# Designing a nanobody against a DNA ligase BRCT domain

The target is the BRCT domain of DNA ligase from Methylacidiphilum infernorum.

Target sequence: ASSGTLSGKTFVITGTLSEPRESIAQKIISKGGRVSNSLSRKTSYLVVGSDPGSKLQEAKKLGIPLINEQELLEMLHGG

Starting nanobody: QVQLQESGGGLVQAGGSLRLSCAASGNTSSIRMNGWYRQAPGKEREFVAAIFRSGRLQYADSVKGRFTISRDNAKNTVYLQMNSLKPEDTAVYYCASNFDNYWGQGTQVTVSS

Predicted structure:
């Protein structure tokens, strides 16, 4: 499904979320988004959970916007 | 549906300031996040700043301390105050809402040395 509200957007997840990481990833994919294991300048958002590792600082250096789990869930519901 | 219109761009000397505005119309009650992105010629679009429904702010490291995003909910308008401008800030600046699902047409900012 390439026509969802997250079509064209790539997400990377770091840290611990309240839902299983795989569940969050499937929600993103169901809305047309992509989930990657590595950051690049083409990454749309870093989803930041508790105790994030080195990806937090890497995202800041690359200028990638950070969102928390609540903000991601709002994106999934409101498009 | 949300429509966005940027204004406030222009030519400014390095060290100067500009204030960009992004007026929203349509179903503005559905807006959960507003952001600014920019794109210089031959480069990919990059994130600049965001303001979330909660009031949480985020800035790219390259602009932190120089740019300020703010929102006037009564006017459905988001602002980007840009201070201490540098030539590398030259770009078309776009406002976006709801995690870049809605975009304005862009406003040119040119910073001369």
């Amino acid at each position: 499904a390439s026509s969802g509200t997250l079509s064209g957007k790539t997400f990377v997840i770091t840290g611990t979320l309240s839902e299983p990481r795989e569940s969050i990833a499937q929600k993103i994919i169901s809305k047309g988004g992509r989930v990657s294991n590595s950051l690049s300048r083409k990454t749309s958002y870093l989803v930041v959970g508790s105790d994030p590792g080195s990806k937090l600082q890497e995202a800041k250096k690359l200028g990638i916007p950070l969102i928390n789990e609540q903000e991601l869930l709002e994106m999934l519901h409101g498009g | 549906q949300v429509q966005l219109q940027e204004s406030g761009g222009g030519l400014v000397q390095a060290g100067g300031s500009l204030r960009l505005s992004c007026a929203a119309s349509g179903n503005t009650s559905s807006i959960r996040m507003n952001g600014w992105y920019r794109q210089a010629p031959g480069k990919e679009r990059e994130f600049v700043a965001a303001i979330f429904r909660s009031g949480r702010l985020q800035y790219a490291d390259s602009v932190k301390g120089r740019f300020t995003i703010s929102r006037d909910n009564a006017k459905n308008t988001v602002y980007l105050q840009m201070n201490s401008l540098k030539p590398e800030d030259t770009a078309v600046y776009y406002c976006a809402s709801n995690f870049d699902n809605y975009w304005g047409q862009g406003t040119q900012v040119t910073v001369s040395s």

The site spans the target's Lys9 and Tyr45 on strands, a loop carrying Pro65, Leu66 and Ile67, and a helix bearing Glu71, Glu74 and Met75. Numbering runs sequentially along each chain, without an antibody scheme.

All structures and shifts in binding here are computed, not measured. Each mutant is built from and compared with the incumbent, the best design so far.

## 1. R56K and Q58V

Do R56K and Q58V leave predicted binding unchanged? No, it falls sharply, and both are dropped. In the binder's CDR2, Arg56 forms a salt bridge with target Glu71, and Gln58 rests against Pro65 and Leu66. Both hydrogen-bond to the Leu66 backbone. The mutant has no reliable pose. Lysine offers fewer bonding directions and valine has no polar group, so either could be responsible.

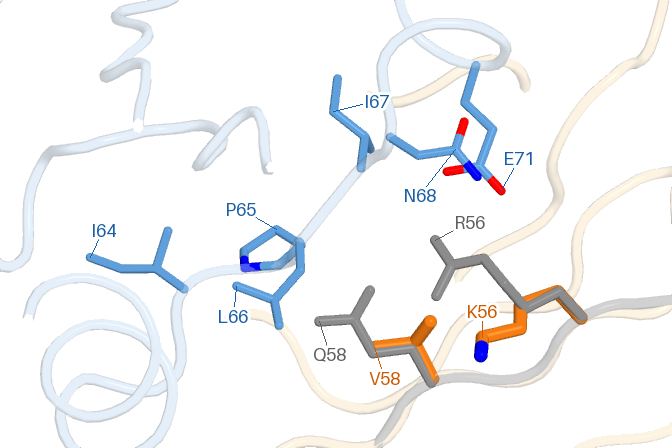
R56K and Q58V overlaid on the earlier pose, with old side chains gray, new ones orange, and target residues including Pro65, Leu66 and Glu71 blue. Each close-up shows one of several predicted models, with close polar atoms joined by dashes; the description keeps to bonds found in a majority of the models.

## 2. F52I and R56D

Which direction does modelled binding move with F52I and R56D? Steeply downward, so neither stays. Phe52 in CDR2 lies against target Ile67 and Glu71, whereas the mutant cannot be placed with confidence. Aspartate may repel Glu71, but the missing ring could matter too.

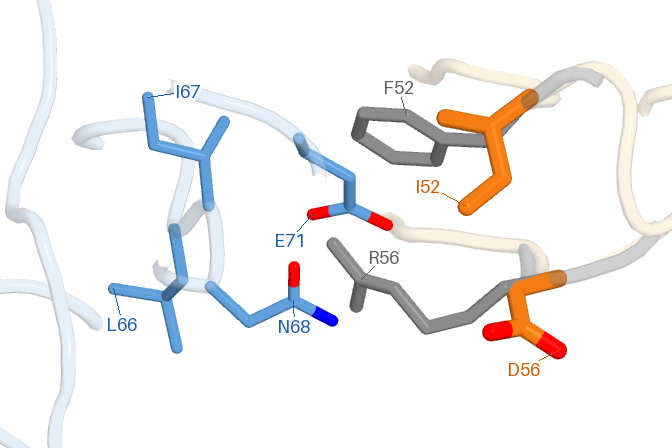
F52I and R56D overlaid on the earlier pose, near target Leu66, Ile67 and Glu71.

## 3. F99D

If F99D went into the binder, would the predicted complex be more or less stable? Less stable, and Phe99 remains. This CDR3 residue nestles against target Tyr45 and Met75, and its backbone hydrogen-bonds to Tyr45. With aspartate the pose is uncertain, probably because a small charged group suits this greasy patch poorly.

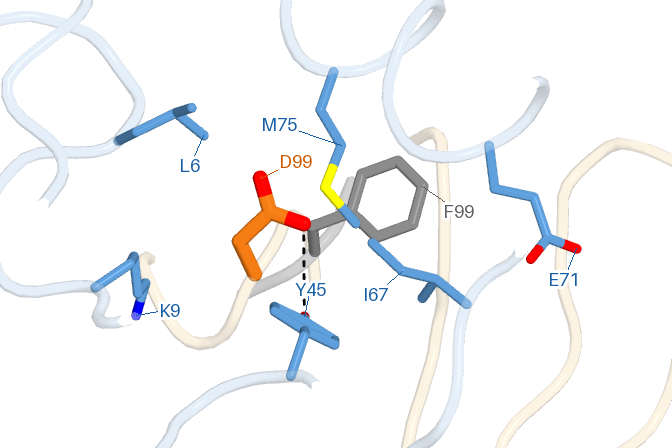
F99D beside target Tyr45, Ile67 and Met75.

## 4. N34S

Does N34S leave computed binding unchanged? Yes, roughly, so the incumbent stands. Neither asparagine nor serine at this CDR1 position keeps steady contact with the target.

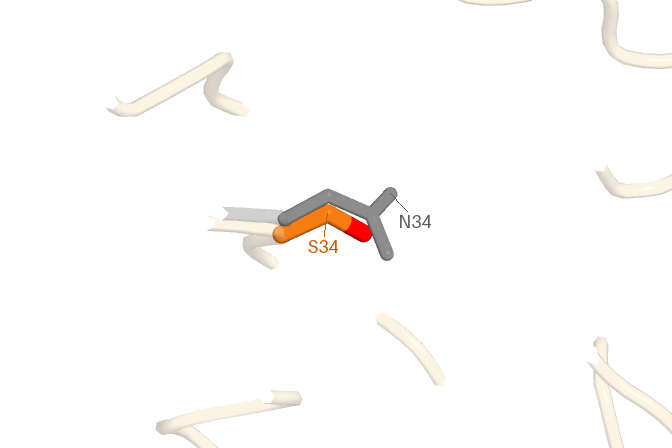
N34S, with no target residue close enough to draw.

## 5. I31R and F99M

Which way does predicted binding move with I31R and F99M? Upward, making this mutant the incumbent. Position 31 in CDR1 has no lasting target contact before or after. Flexible, nonpolar Met99 still meets target Tyr45 and Met75 but loses the backbone hydrogen bond. The contacts do not explain the gain, and neither change can claim it alone.

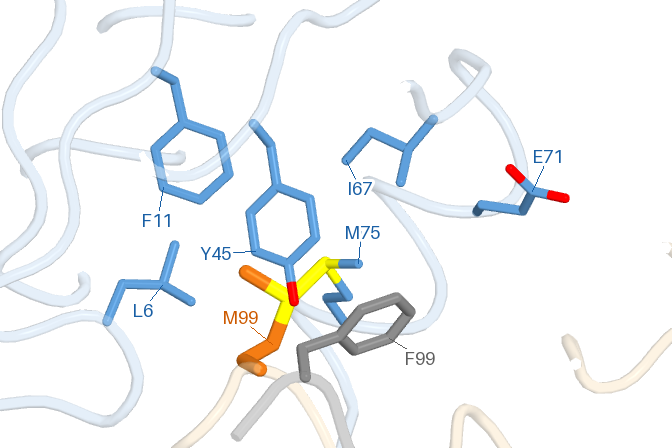
F99M near target Tyr45, Ile67 and Met75.

## 6. R56G

With R56G, would the modelled complex be more or less stable? Far less stable, so Arg56 stays. Glycine has no side chain to reach target Glu71 or the Leu66 backbone, and no convincing pose emerges. This lone change suggests that arginine anchors CDR2.

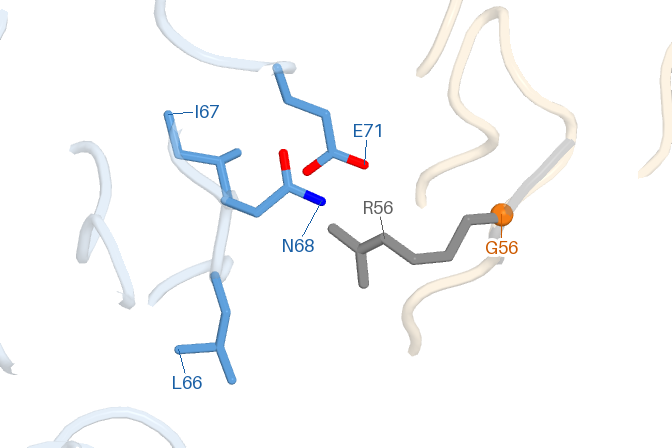
R56G overlaid on the earlier pose, near target Leu66 and Glu71.

## 7. F52L

Does F52L leave expected binding unchanged? No, it drops a long way, and the change is discarded. Phenylalanine covers target Ile67 and Glu71, while leucine yields no dependable pose. Both are hydrophobic, so the flat ring's shape probably matters.

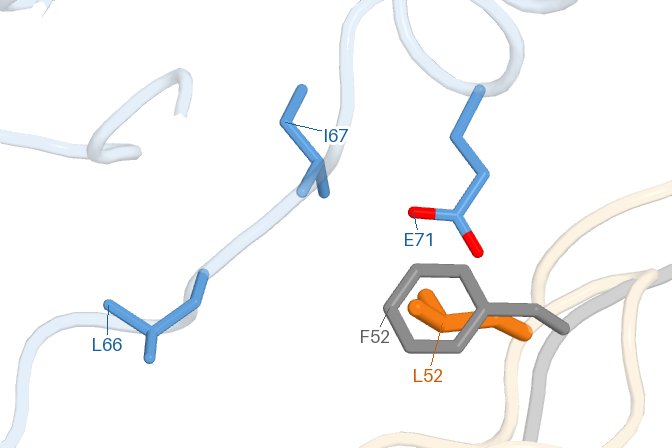
F52L beside target Leu66, Ile67 and Glu71.

## 8. F52H and R56K

Where do F52H and R56K take predicted binding? Far downward, and the incumbent holds. The contacts with target Leu66, Ile67 and Glu71 give way to an uncertain pose. Histidine keeps a ring, though a smaller, more polar one, and lysine keeps the charge. Together, these likenesses appear insufficient.

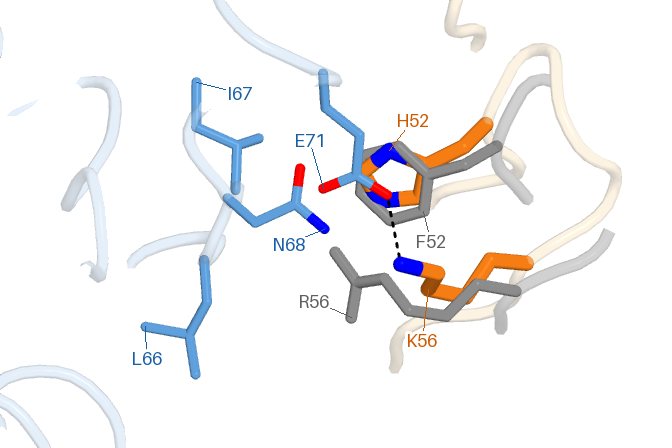
F52H and R56K near target Leu66, Ile67 and Glu71.

## 9. N101R

If N101R went in, would the computed complex be more or less stable? More stable, and it is carried forward. The incumbent's Asn101, in CDR3, hydrogen-bonds to the backbone of target Thr5. The longer arginine both bonds to Thr5 and lies against it. Binder Met33 also gains contact with Glu74, and binder Asp100 with Tyr45, so the benefit may be partly indirect.

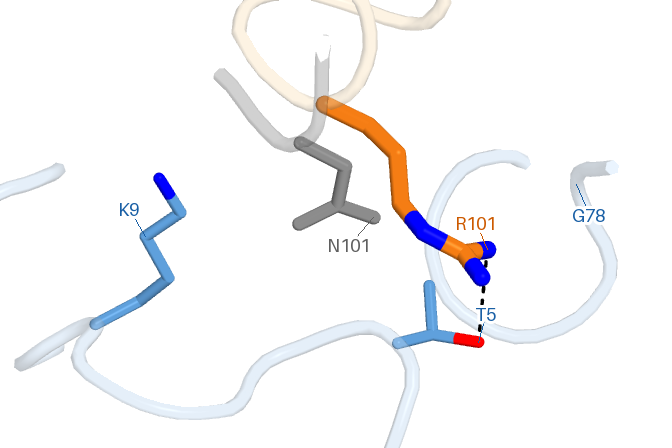
N101R near target Thr5, Lys9 and Gly78.

## 10. M99Y

Does M99Y leave predicted binding unchanged? No, it goes up, giving a new incumbent. Met99 touches target Tyr45, Pro65 and Met75. Tyrosine gives up Pro65, restores the backbone bond to Tyr45, and presses against Tyr45, Glu71, Glu74 and Met75. It also hydrogen-bonds to Glu74 and the Glu71 backbone. A ring with a polar tip seems to suit this mixed surface, even though binder Met33 loses contact with Glu74 and Met75, and binder Asp100 with Lys9.

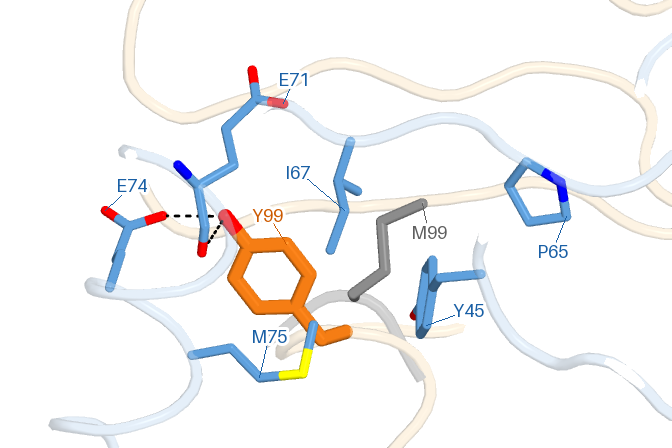
M99Y among target Tyr45, Glu71, Glu74 and Met75.

## 11. R32S

Which direction does modelled binding move with R32S? It stays about flat, and Arg32 is retained. This CDR1 arginine leans on target Glu74 and hydrogen-bonds to its backbone. Serine touches Gly79 instead, while binder Tyr99 trades packing on Tyr45 for Gly79. Arginine's contacts therefore look replaceable.

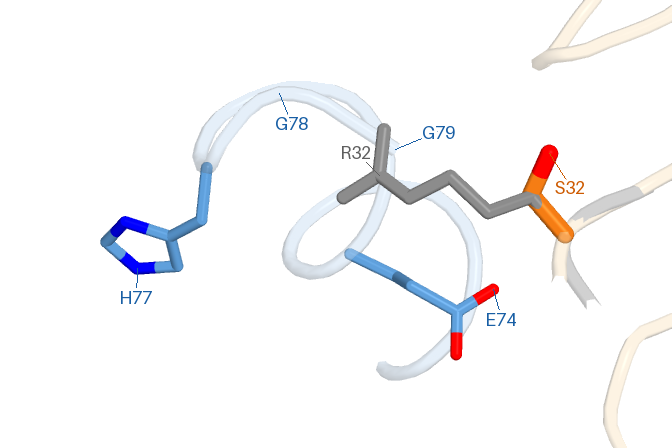
R32S near target Glu74, Gly78 and Gly79.

## 12. M33E

Would M33E make the predicted complex more or less stable? About equally stable, so it is not adopted. Met33 in CDR1 touches target Tyr45, whereas glutamate finds no steady partner. Binder Arg53 also loses its salt bridge to Glu74. Neither contact seems essential.

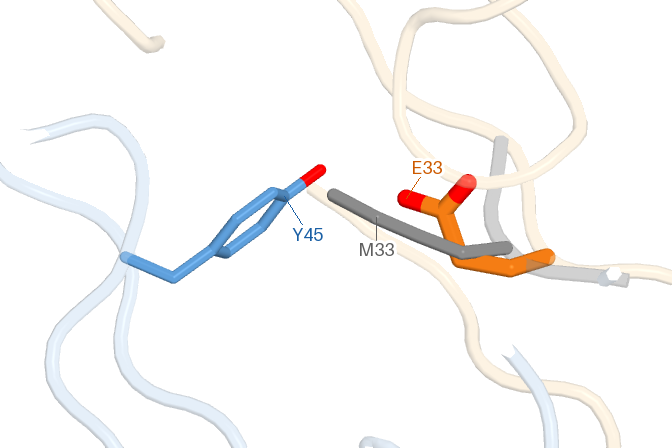
M33E beside target Tyr45.

## 13. R56W and Y99D

Do R56W and Y99D leave computed binding unchanged? No, it plunges, and both are rejected. Tryptophan cannot form Arg56's salt bridge to target Glu71, and aspartate replaces Tyr99's ring with a negative charge near Glu71 and Glu74. The pose becomes unreliable, and either change might be the cause.

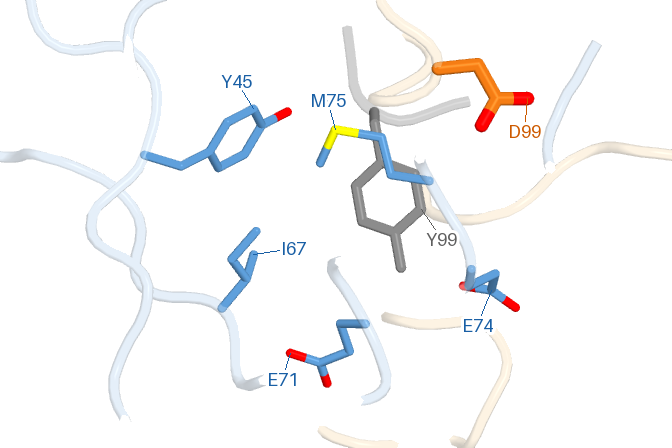
Y99D overlaid on the earlier pose, near target Tyr45, Glu71, Glu74 and Met75.

## 14. D100A

Which way does expected binding move with D100A? Hardly anywhere, so the incumbent stays. Asp100 in CDR3 hydrogen-bonds to target Tyr45, while alanine bonds to Lys9 through its own backbone. Binder Asn98 gains a bond to the Gly79 backbone and binder Arg101 settles against Thr5, perhaps compensating.

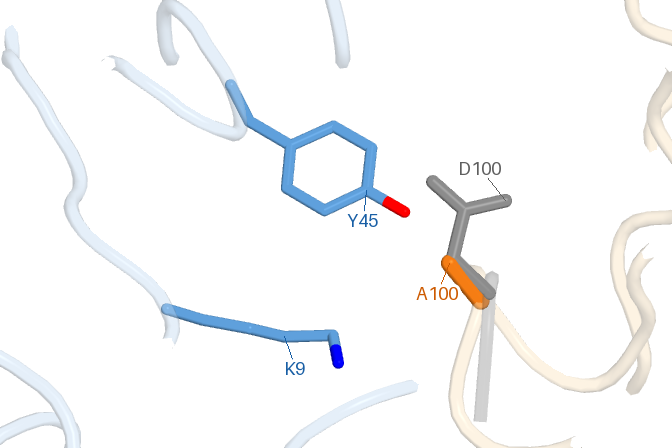
D100A beside target Lys9 and Tyr45.

## 15. F52A

With F52A, would the modelled complex be more or less stable? Less stable, and Phe52 is kept. Alanine loses target Ile67 and only grazes Glu71, though binder Met33 picks up Ile67. That may soften the loss, but the contacts leave it unclear why leucine cost more in an earlier incumbent.

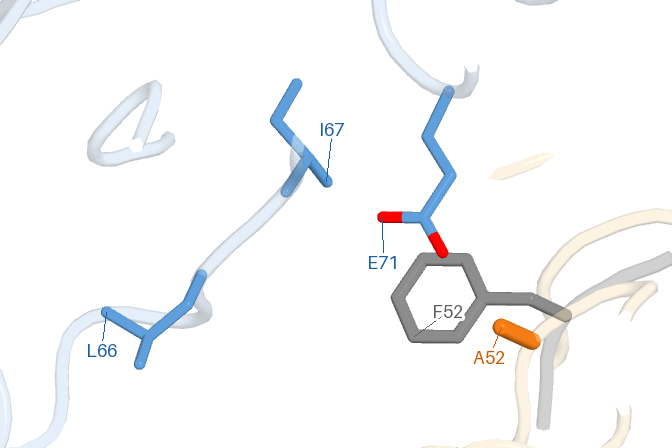
F52A near target Leu66, Ile67 and Glu71.

## 16. F52I and D100E

Do F52I and D100E leave predicted binding unchanged? No, it falls heavily, and neither is kept. Ile52 retains target Glu71 but loses Ile67. Glu100 keeps the bond to Tyr45, adds packing there and forms a salt bridge with Lys9, to which the binder's Tyr99 backbone also bonds. Extra contacts thus guarantee nothing. The earlier single changes make position 52 the likelier cause, though D100E is not tested alone.

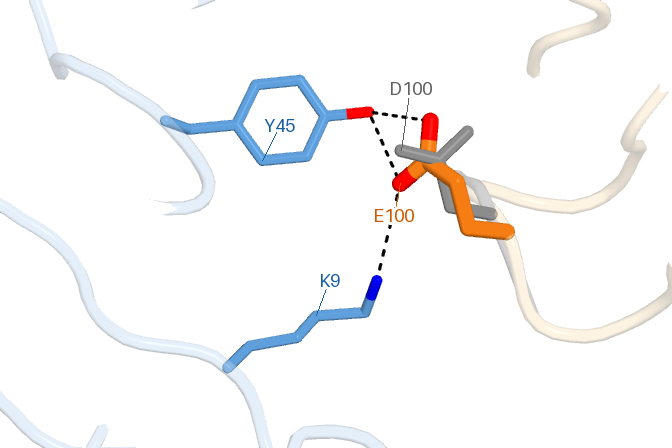
D100E beside target Lys9 and Tyr45.

## 17. R32L

Where does R32L take computed binding? It stays roughly level, and the incumbent remains. Leucine gives up arginine's contacts with target Glu74 and rests on Gly78. As with serine, the chain's end seems to offer an alternative surface.

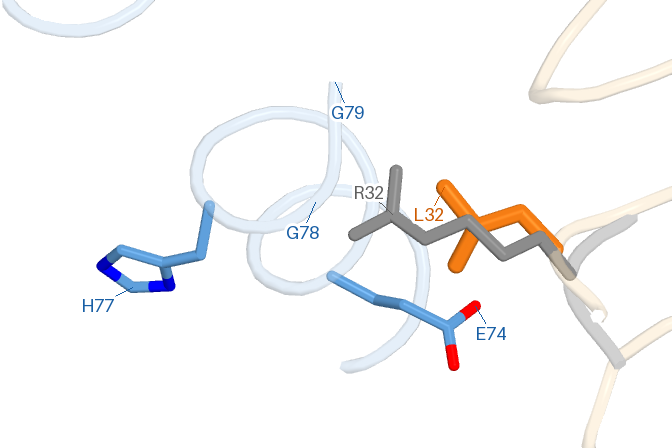
R32L near target Glu74, His77, Gly78 and Gly79.

## What this target wants

The best design is mutant 10, which differs from the start by I31R, F99Y and N101R. It is predicted to bind far better, with a confidently modelled interface.

Final nanobody: QVQLQESGGGLVQAGGSLRLSCAASGNTSSRRMNGWYRQAPGKEREFVAAIFRSGRLQYADSVKGRFTISRDNAKNTVYLQMNSLKPEDTAVYYCASNYDRYWGQGTQVTVSS

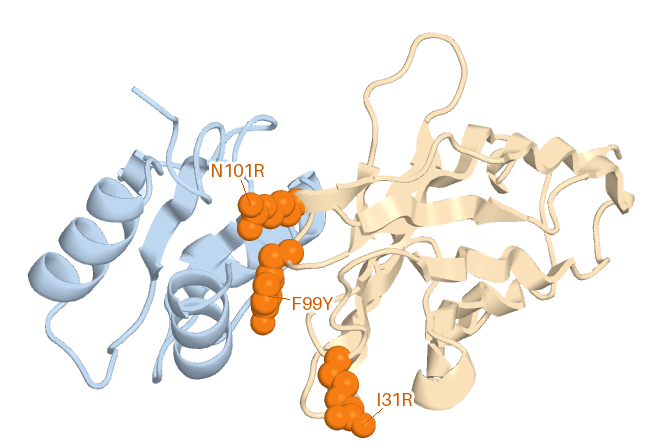
The final complex, with the target pale blue, the binder pale orange and the changed side chains as orange spheres.

The predictions favor keeping two CDR2 residues: Phe52 against target Ile67 and Glu71, and Arg56 linking Glu71 with the Leu66 backbone. Binder Gln58 and framework Phe47 cover target Pro65, although neither is tested alone.

In CDR3, they favor a large, uncharged side chain at 99 beside target Tyr45 and Met75, especially tyrosine, which also hydrogen-bonds to the helix. Arginine is preferred to asparagine at 101, though its Thr5 contact is not consistently seen. Arg31 comes along without a demonstrated role, and binder positions 32, 33, 34 and 100 tolerate the single changes tried.

The predictions argue against aspartate at 99, against trading Phe52 for a smaller or aliphatic residue, and against removing Arg56.